# A nanobody against the helices of a CopG domain protein

The site on this bacterial CopG domain protein is almost entirely helical, with leucines and phenylalanines exposed among charged and polar side chains. A binder has to cover the nonpolar patches while giving the neighboring charges either a partner or access to water.

Target sequence: MGTLTIRLPDDKHQRLKELAKQRNVSLNKLMEEFSTVALAQFDLESRFRVMAARGSVDAGLSILDKLDRAFTKQSK

Starting nanobody: QVQLVESGGGSVQAGGSLRLSCAASGYTFGIILMAWFRQAPGKGDERVAVIFRLLGSTNYADSVKGRFTISQDNAKNTVYLQMNSLKPEDTALYYCASARLDFGLELNPNWGQGTQVTVSS

Structure prediction before any mutation:
């Protein structure tokens, strides 16, 4: 387990504390959730780029298939 | 909640060009990609173009490759679709879509109301 120390403007720091309270989680847990999404976003696009660069566009289409299914479900 | 507003649709002659815009406002955290879909009369939805927000990777439907270009301006939370060499077959309602990755890592779609593109011969 690692520790990160972050300095933020006072108003932003206070607003994040309020957000954590409204979501009934600690500030540490809130920041972990943000980090999880950001890293997943990076990993997902990086994987897509690697597959596309290798000429495996069809293998990289699984995320696009998920997108298509999600929009079809909402549309219907 | 995110709101998506499309603009730039209209009527053009075959061979012409149009540029569509989609502005995103409201809660945009976690949006990982934006896409353009189209729905022609009597046909299902077709995913036309996708852009991944972080690194700018793109993907296109075969029917539009070489003619359409998706791009983004993240400072304005806006994506564009440049449509060149338009054909009557491109006539459709074009709508913008976003996919958000939630904290459980599930994709959550949202979409706008669409903008009509009509290409006459």
């Amino acid at each position: 387990m690692g520790t990160l120390t972050i300095r933020l403007p006072d108003d932003k720091h206070q607003r994040l504390k309020e957000l954590a309270k409204q979501r009934n989680v600690s500030l540490n847990k809130l920041m972990e959730e943000f980090s999880t999404v950001a890293l997943a976003q990076f990993d997902l696009e990086s994987r897509f780029r690697v597959m596309a660069a290798r000429g495996s566009v069809d293998a990289g289409l699984s995320i696009l298939d998920k997108l298509d299914r999600a929009f079809t479900k909402q549309s219907k | 909640q995110v709101q998506l507003v499309e603009s730039g649709g209209g009527s053009v002659q075959a061979g012409g060009s149009l540029r569509l815009s989609c502005a995103a406002s409201g809660y945009t955290f976690g949006i990982i990609l934006m896409a353009w879909f189209r729905q022609a009369p009597g046909k299902g939805d077709e995913r036309v173009a996708v852009i991944f927000r972080l690194l700018g990777s793109t993907n296109y439907a075969d029917s539009v490759k070489g003619r359409f270009t998706i791009s983004q301006d993240n400072a304005k939370n806006t994506v564009y679709l440049q449509m060149n060499s338009l054909k009557p077959e491109d006539t459709a309602l074009y709508y913008c879509a976003s996919a958000r990755l939630d904290f459980g890592l599930e994709l959550n779609p949202n979409w706008g109301q669409g903008t009509q593109v009509t290409v006459s011969s």

Numbering is sequential along each chain, and edits always refer to the binder. All structures and binding changes here are computed predictions, not observations.

## The CDR2 loop and its neighbors

The first variant is G56F+S57E+S98W. Binder G56 and S57 hydrogen-bond to target E45, S57 also contacts target F48 and R49, and S98 grazes target F71. It would seem that these edits leave predicted affinity lower. The model finds no reliable pose. Added bulk or an acid beside target E45 may be responsible.

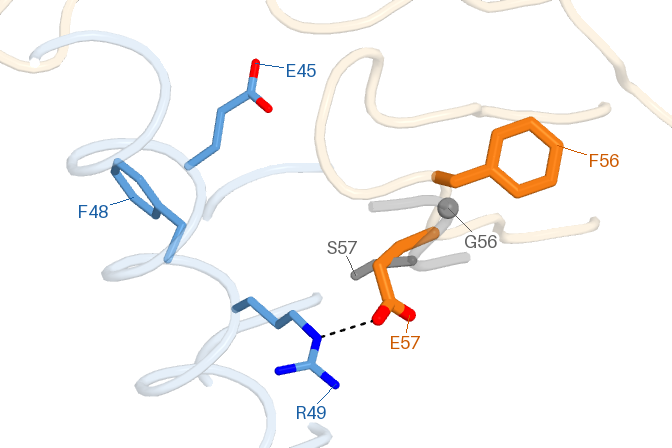
S57E and G56F near target E45, F48 and R49, with old side chains gray, new ones orange and target residues blue. These views use one predicted model apiece and draw its polar contacts as dashes; the text goes by what most predictions agree on, which may be fewer bonds.

In F52V+T58F, binder F52 starts out against target L44, E45 and F48, while T58 only brushes F48. All told, the variant is predicted to bind far more weakly. Its placement is uncertain, but valine probably cannot fill the space the ring occupied.

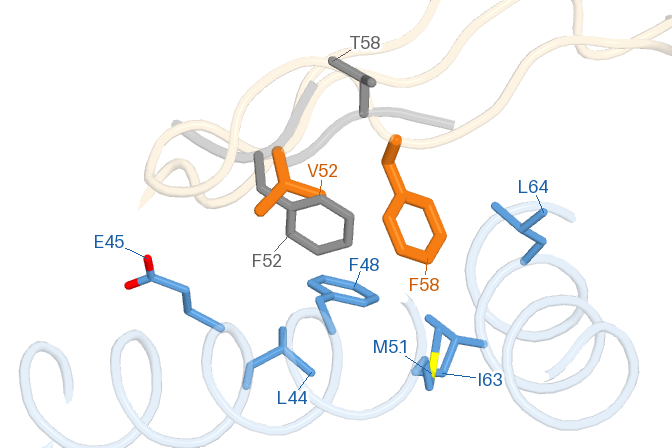
F52V and T58F near target L44, E45, F48 and M51.

I32A+N59W changes an isoleucine lying on target Q41 and L44 and an asparagine on target F48. Predicted binding rises, and this becomes the current lead. W59 spans target F48 and L64, A32 makes little contact, and the backbone of binder I31 gains a hydrogen bond to target Q41. The larger ring may bury more nonpolar surface, or alanine may let CDR1 settle closer.

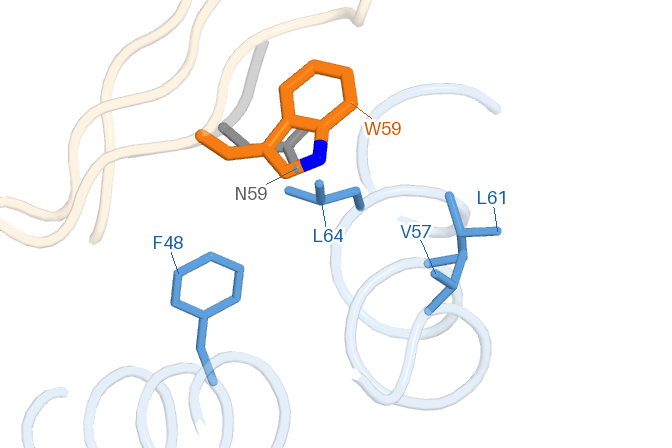
N59W near target F48, V57, L61 and L64.

F52H+L105F alters the ring on target L44, E45 and F48 and a leucine on target T36 and A40. The pair is predicted to make the binder bind far worse. No dependable pose emerges. Histidine may be too polar for this patch, though L105F could also contribute.

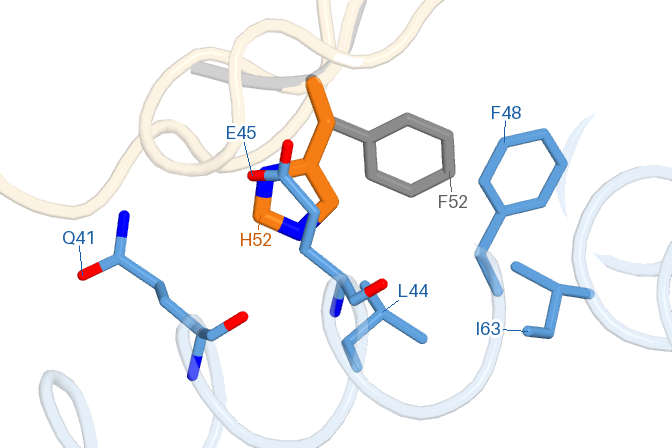
F52H, with the variant laid onto the earlier design's pose, near target L44, E45 and F48.

G30A+F52L replaces a glycine skimming target V37 and Q41, along with the same ring. Bearing these substitutions, the binder is expected to bind less strongly. Again the pose is unresolved. Leucine keeps the nonpolar character, so the flat shape of phenylalanine may matter too.

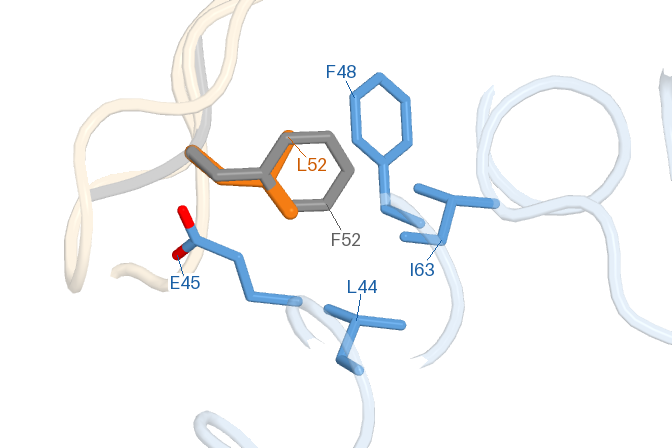
F52L near target L44, E45, F48 and I63.

## CDR3 and the loops alongside it

In G104N+P109L, the glycine has no stable target contact and the proline rests on target A70. It would seem that the pair leaves predicted affinity higher, making this the current lead. L109 lies on target L67, and binder Q39 gains a hydrogen bond to target S75. Leucine plausibly fits the helix better, although N104, still without a steady contact, could influence loop shape.

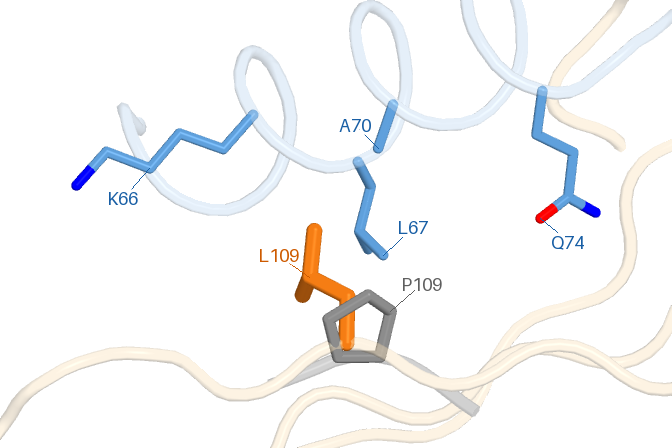
P109L near target K66, L67, A70 and Q74.

L54K+S57R replaces a leucine on target Q41 and F42 and the serine bonded to target E45 and R49. All told, the variant is predicted to bind far more weakly, and the model cannot place it with confidence. Target E45 might seem to invite positive charge, but R49 is close by, and long side chains could disrupt the backbone bonds to E45.

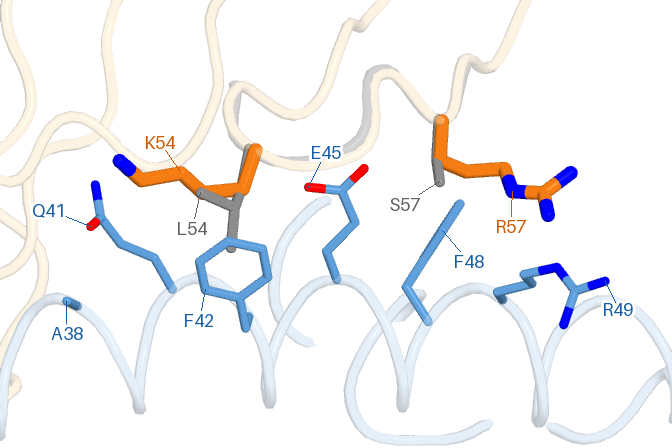
S57R and L54K near target Q41, F42, E45 and R49.

W59F+A99G+L105R changes residues touching, respectively, target F48 and V57, target I63, and target T36, V37 and A40. Modelled binding drops. F59 shifts to target L64, G99 loses its contact, and R105 keeps only target T36 and A40. Thinner nonpolar coverage is a likely cause.

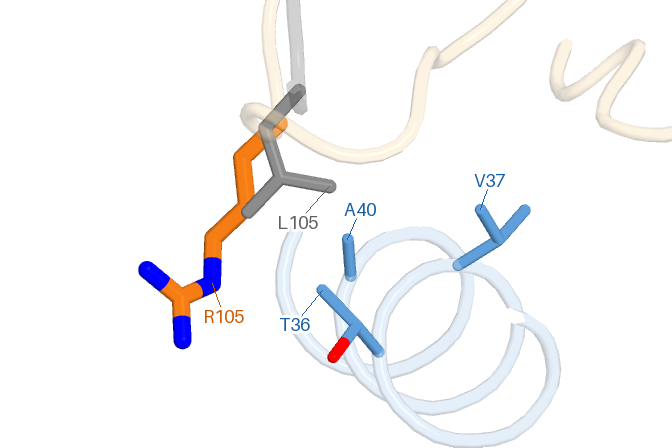
L105R near target T36, V37 and A40.

In A32P+T58V+L105F, the alanine lightly touches target Q41 and L44, the threonine grazes target F48, and the leucine covers target T36, V37 and A40. These edits are predicted to make the binder bind far worse. P32 presses on target Q41 and L44, V58 remains peripheral, and F105 leaves its patch for a backbone bond to target K66. This suggests a costly rearrangement.

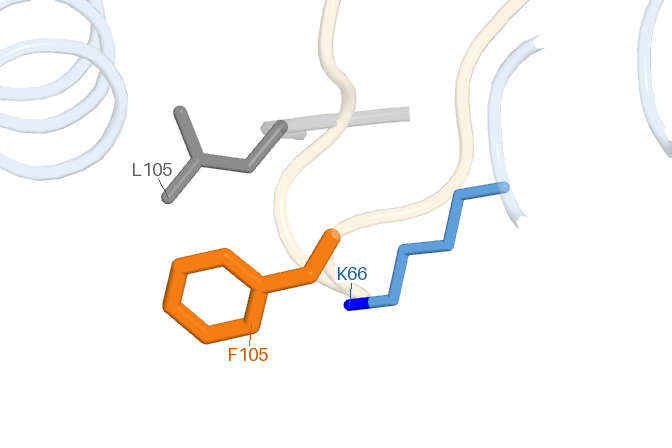
L105F near target K66, with the old binder laid onto the new pose.

L101I+L107E+N108Y changes a leucine on target A40 and Q41, another on target I63 and K66, and an asparagine with no lasting contact. Bearing these edits, the binder is predicted to bind more strongly and becomes the current lead. E107 still lies on target I63 and forms a salt bridge with K66. I101 keeps target A40, and Y108 has no steady partner. The charge pair is an attractive explanation, but it is not tested alone.

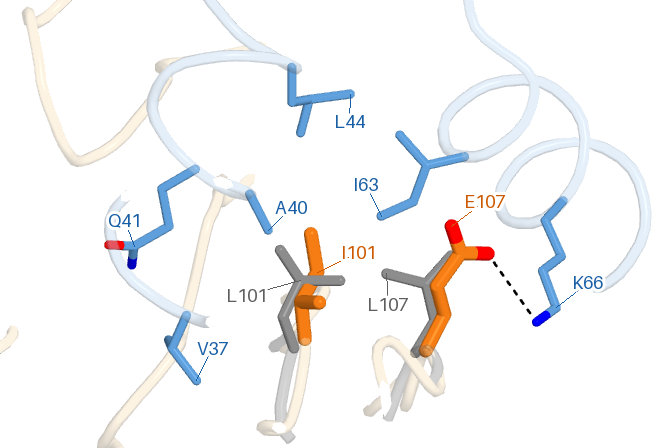
L101I and L107E near target A40, Q41, I63 and K66.

F29P+L109G removes side chains from target F34 and V37 and from target K66 and L67. It would seem that this leaves predicted affinity much lower. The new residues make backbone bonds, P29 to target Q41 and G109 to target Q74, while binder R47 loses its salt bridge to target D68. The new bonds apparently cannot repay the lost packing and charge pair.

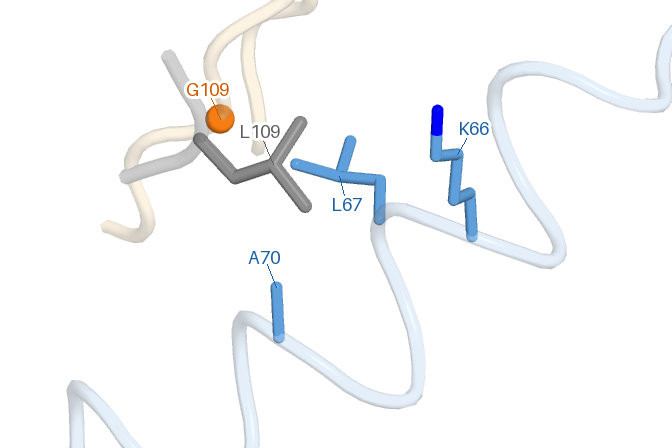
L109G near target K66, L67 and A70.

## CDR1 and its partners across the site

L33F+F52I alters a leucine on target L64 and the ring on target L44, E45, F48 and now L61. All told, the variant is expected to bind far more weakly, with no trustworthy pose. Isoleucine may match the ring's footprint poorly, and F33 may add crowding.

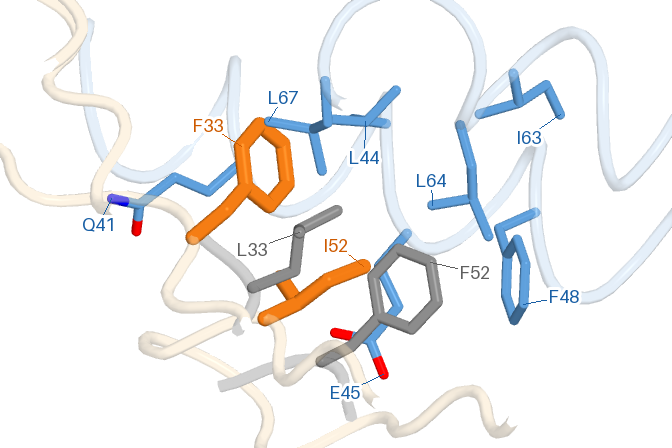
F52I and L33F near target L44, E45, F48, L64 and L67.

G30S+G56A replaces two glycines, one skimming target V37 and Q41, the other bonded through its backbone to target E45. Predicted binding drops sharply. The contacts persist and so do not explain the result. One or both loops may need a backbone shape that glycine adopts most easily.

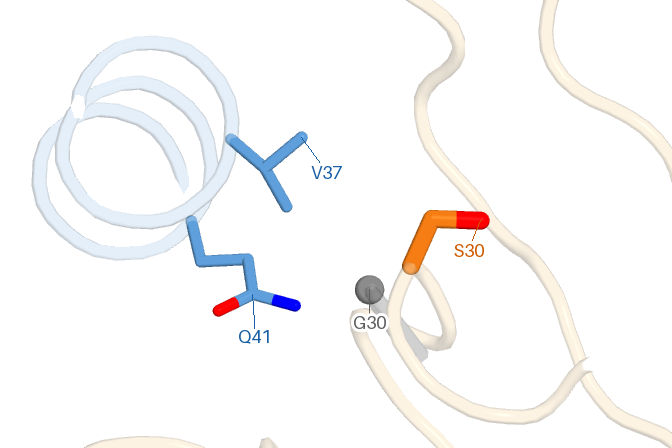
G30S near target V37 and Q41.

In I31L+L54Y+L105R, binder I31 bonds to target Q41 through its backbone, L54 covers target Q41 and F42, and L105 touches target T36. The edits are predicted to make the binder bind far worse. L31 keeps the bond, Y54 loses target Q41, and R105 forms a salt bridge with target D43. Binder L33 and V50 slip off target L64 and binder F37 off target F71, which may outweigh the new charge pair.

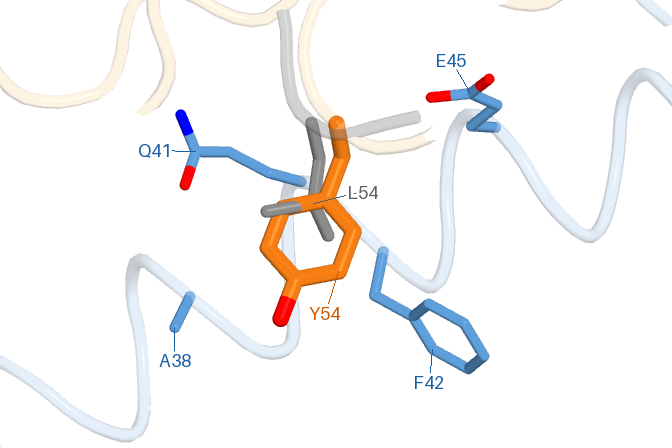
L54Y near target A38, Q41, F42 and E45.

I31F+A32L+S57D changes the isoleucine bonded to target Q41, the alanine near target Q41 and L44, and the serine bonded to target E45 and R49. Bearing these edits, the binder is predicted to bind less strongly. F31 keeps the backbone bond and L32 adds packing. D57 pairs with target R49 but also sits close to E45, so repulsion may offset the attraction.

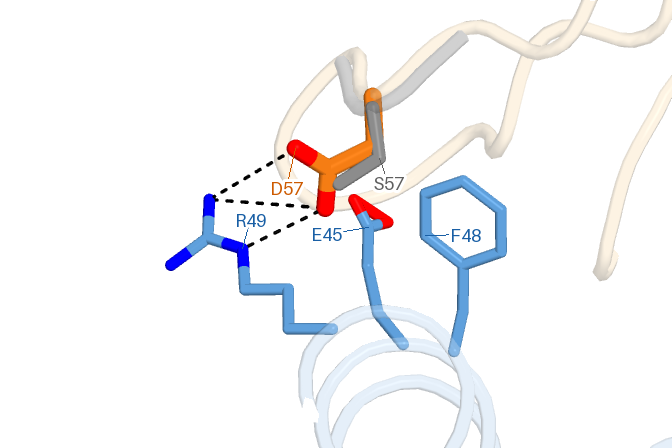
S57D near target E45, F48 and R49.

## The leucine contacts of CDR2 and CDR3

L55G+L109P removes leucines from target F42, E45 and R49 and from target K66 and L67. It would seem that this leaves predicted affinity far lower. G55 retains the backbone bonds but none of the packing, and binder L54 loses its bond to target E45. P109 still covers target K66 and L67 and adds A70, so the clearer damage is in CDR2.

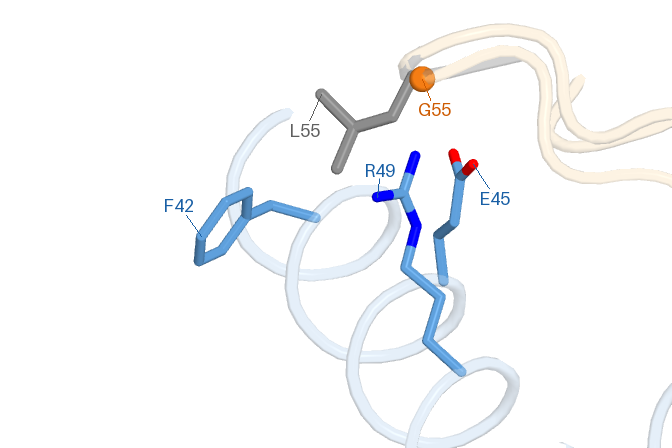
L55G near target F42, E45 and R49.

I31D+E107L+L109F changes the backbone partner of target Q41, the glutamate paired with target K66, and the leucine on target K66 and L67. All told, the variant is predicted to bind more weakly. D31 keeps its bond and F109 extends to target A70, but L107 contacts only target I63. The loss fits a useful role for the salt bridge, without isolating it.

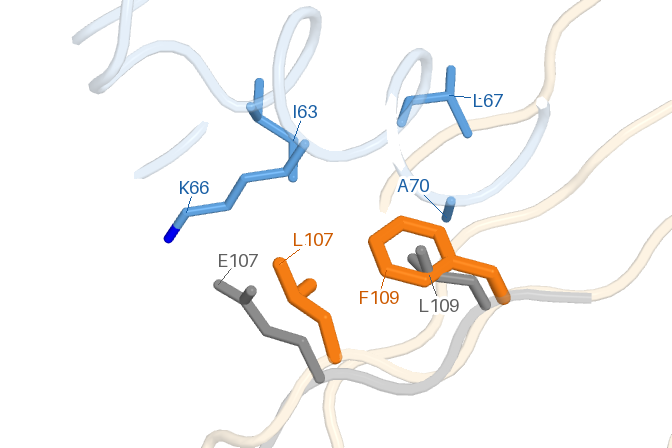
L109F and E107L near target I63, K66, L67 and A70.

## What this target wants

The best design carries I32A+N59W+L101I+G104N+L107E+N108Y+P109L. It is predicted to bind far more strongly than the start, with a confidently modelled interface.

Its sequence: QVQLVESGGGSVQAGGSLRLSCAASGYTFGIALMAWFRQAPGKGDERVAVIFRLLGSTWYADSVKGRFTISQDNAKNTVYLQMNSLKPEDTALYYCASARIDFNLEEYLNWGQGTQVTVSS

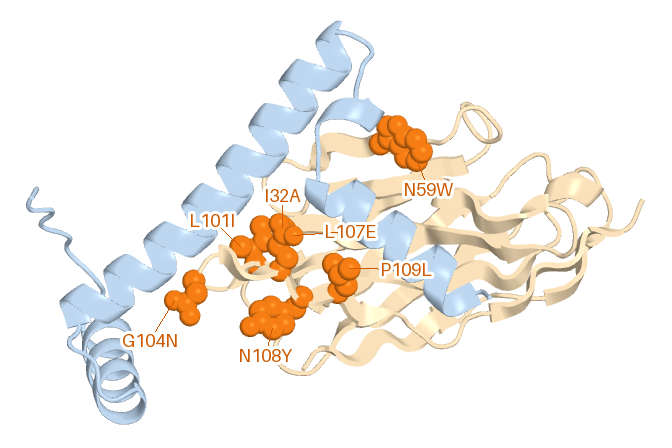
The whole final complex, with the target pale blue, the binder pale orange and side chains that differ from the start as orange spheres.

Because edits always come in groups, single-position preferences remain inferences. The predictions most consistently favor phenylalanine at binder position 52, against target L44, E45, F48 and L61; no variant replacing it yields a reliable pose. Around it, they favor leucines at binder 54 and 55, glycine at 56 and a small, neutral serine at 57, all bonding to target E45.

Elsewhere on the binder, they favor F29 on target F34 and V37, glycine at 30, alanine at 32, tryptophan at 59 on target F48, and leucine at 105 by target T36. Along the target's C-terminal helix, they favor binder E107 opposite K66 and L109 on L67. The framework also carries part of the interface: binder F37, Y95 and W111 surround target F71, and binder R47 pairs with target D58 and D68.

The predictions argue against putting either charge at binder position 57, replacing the glycines at 30 and 56, trimming packed leucines to glycine, and buying a new polar contact at the cost of nonpolar coverage.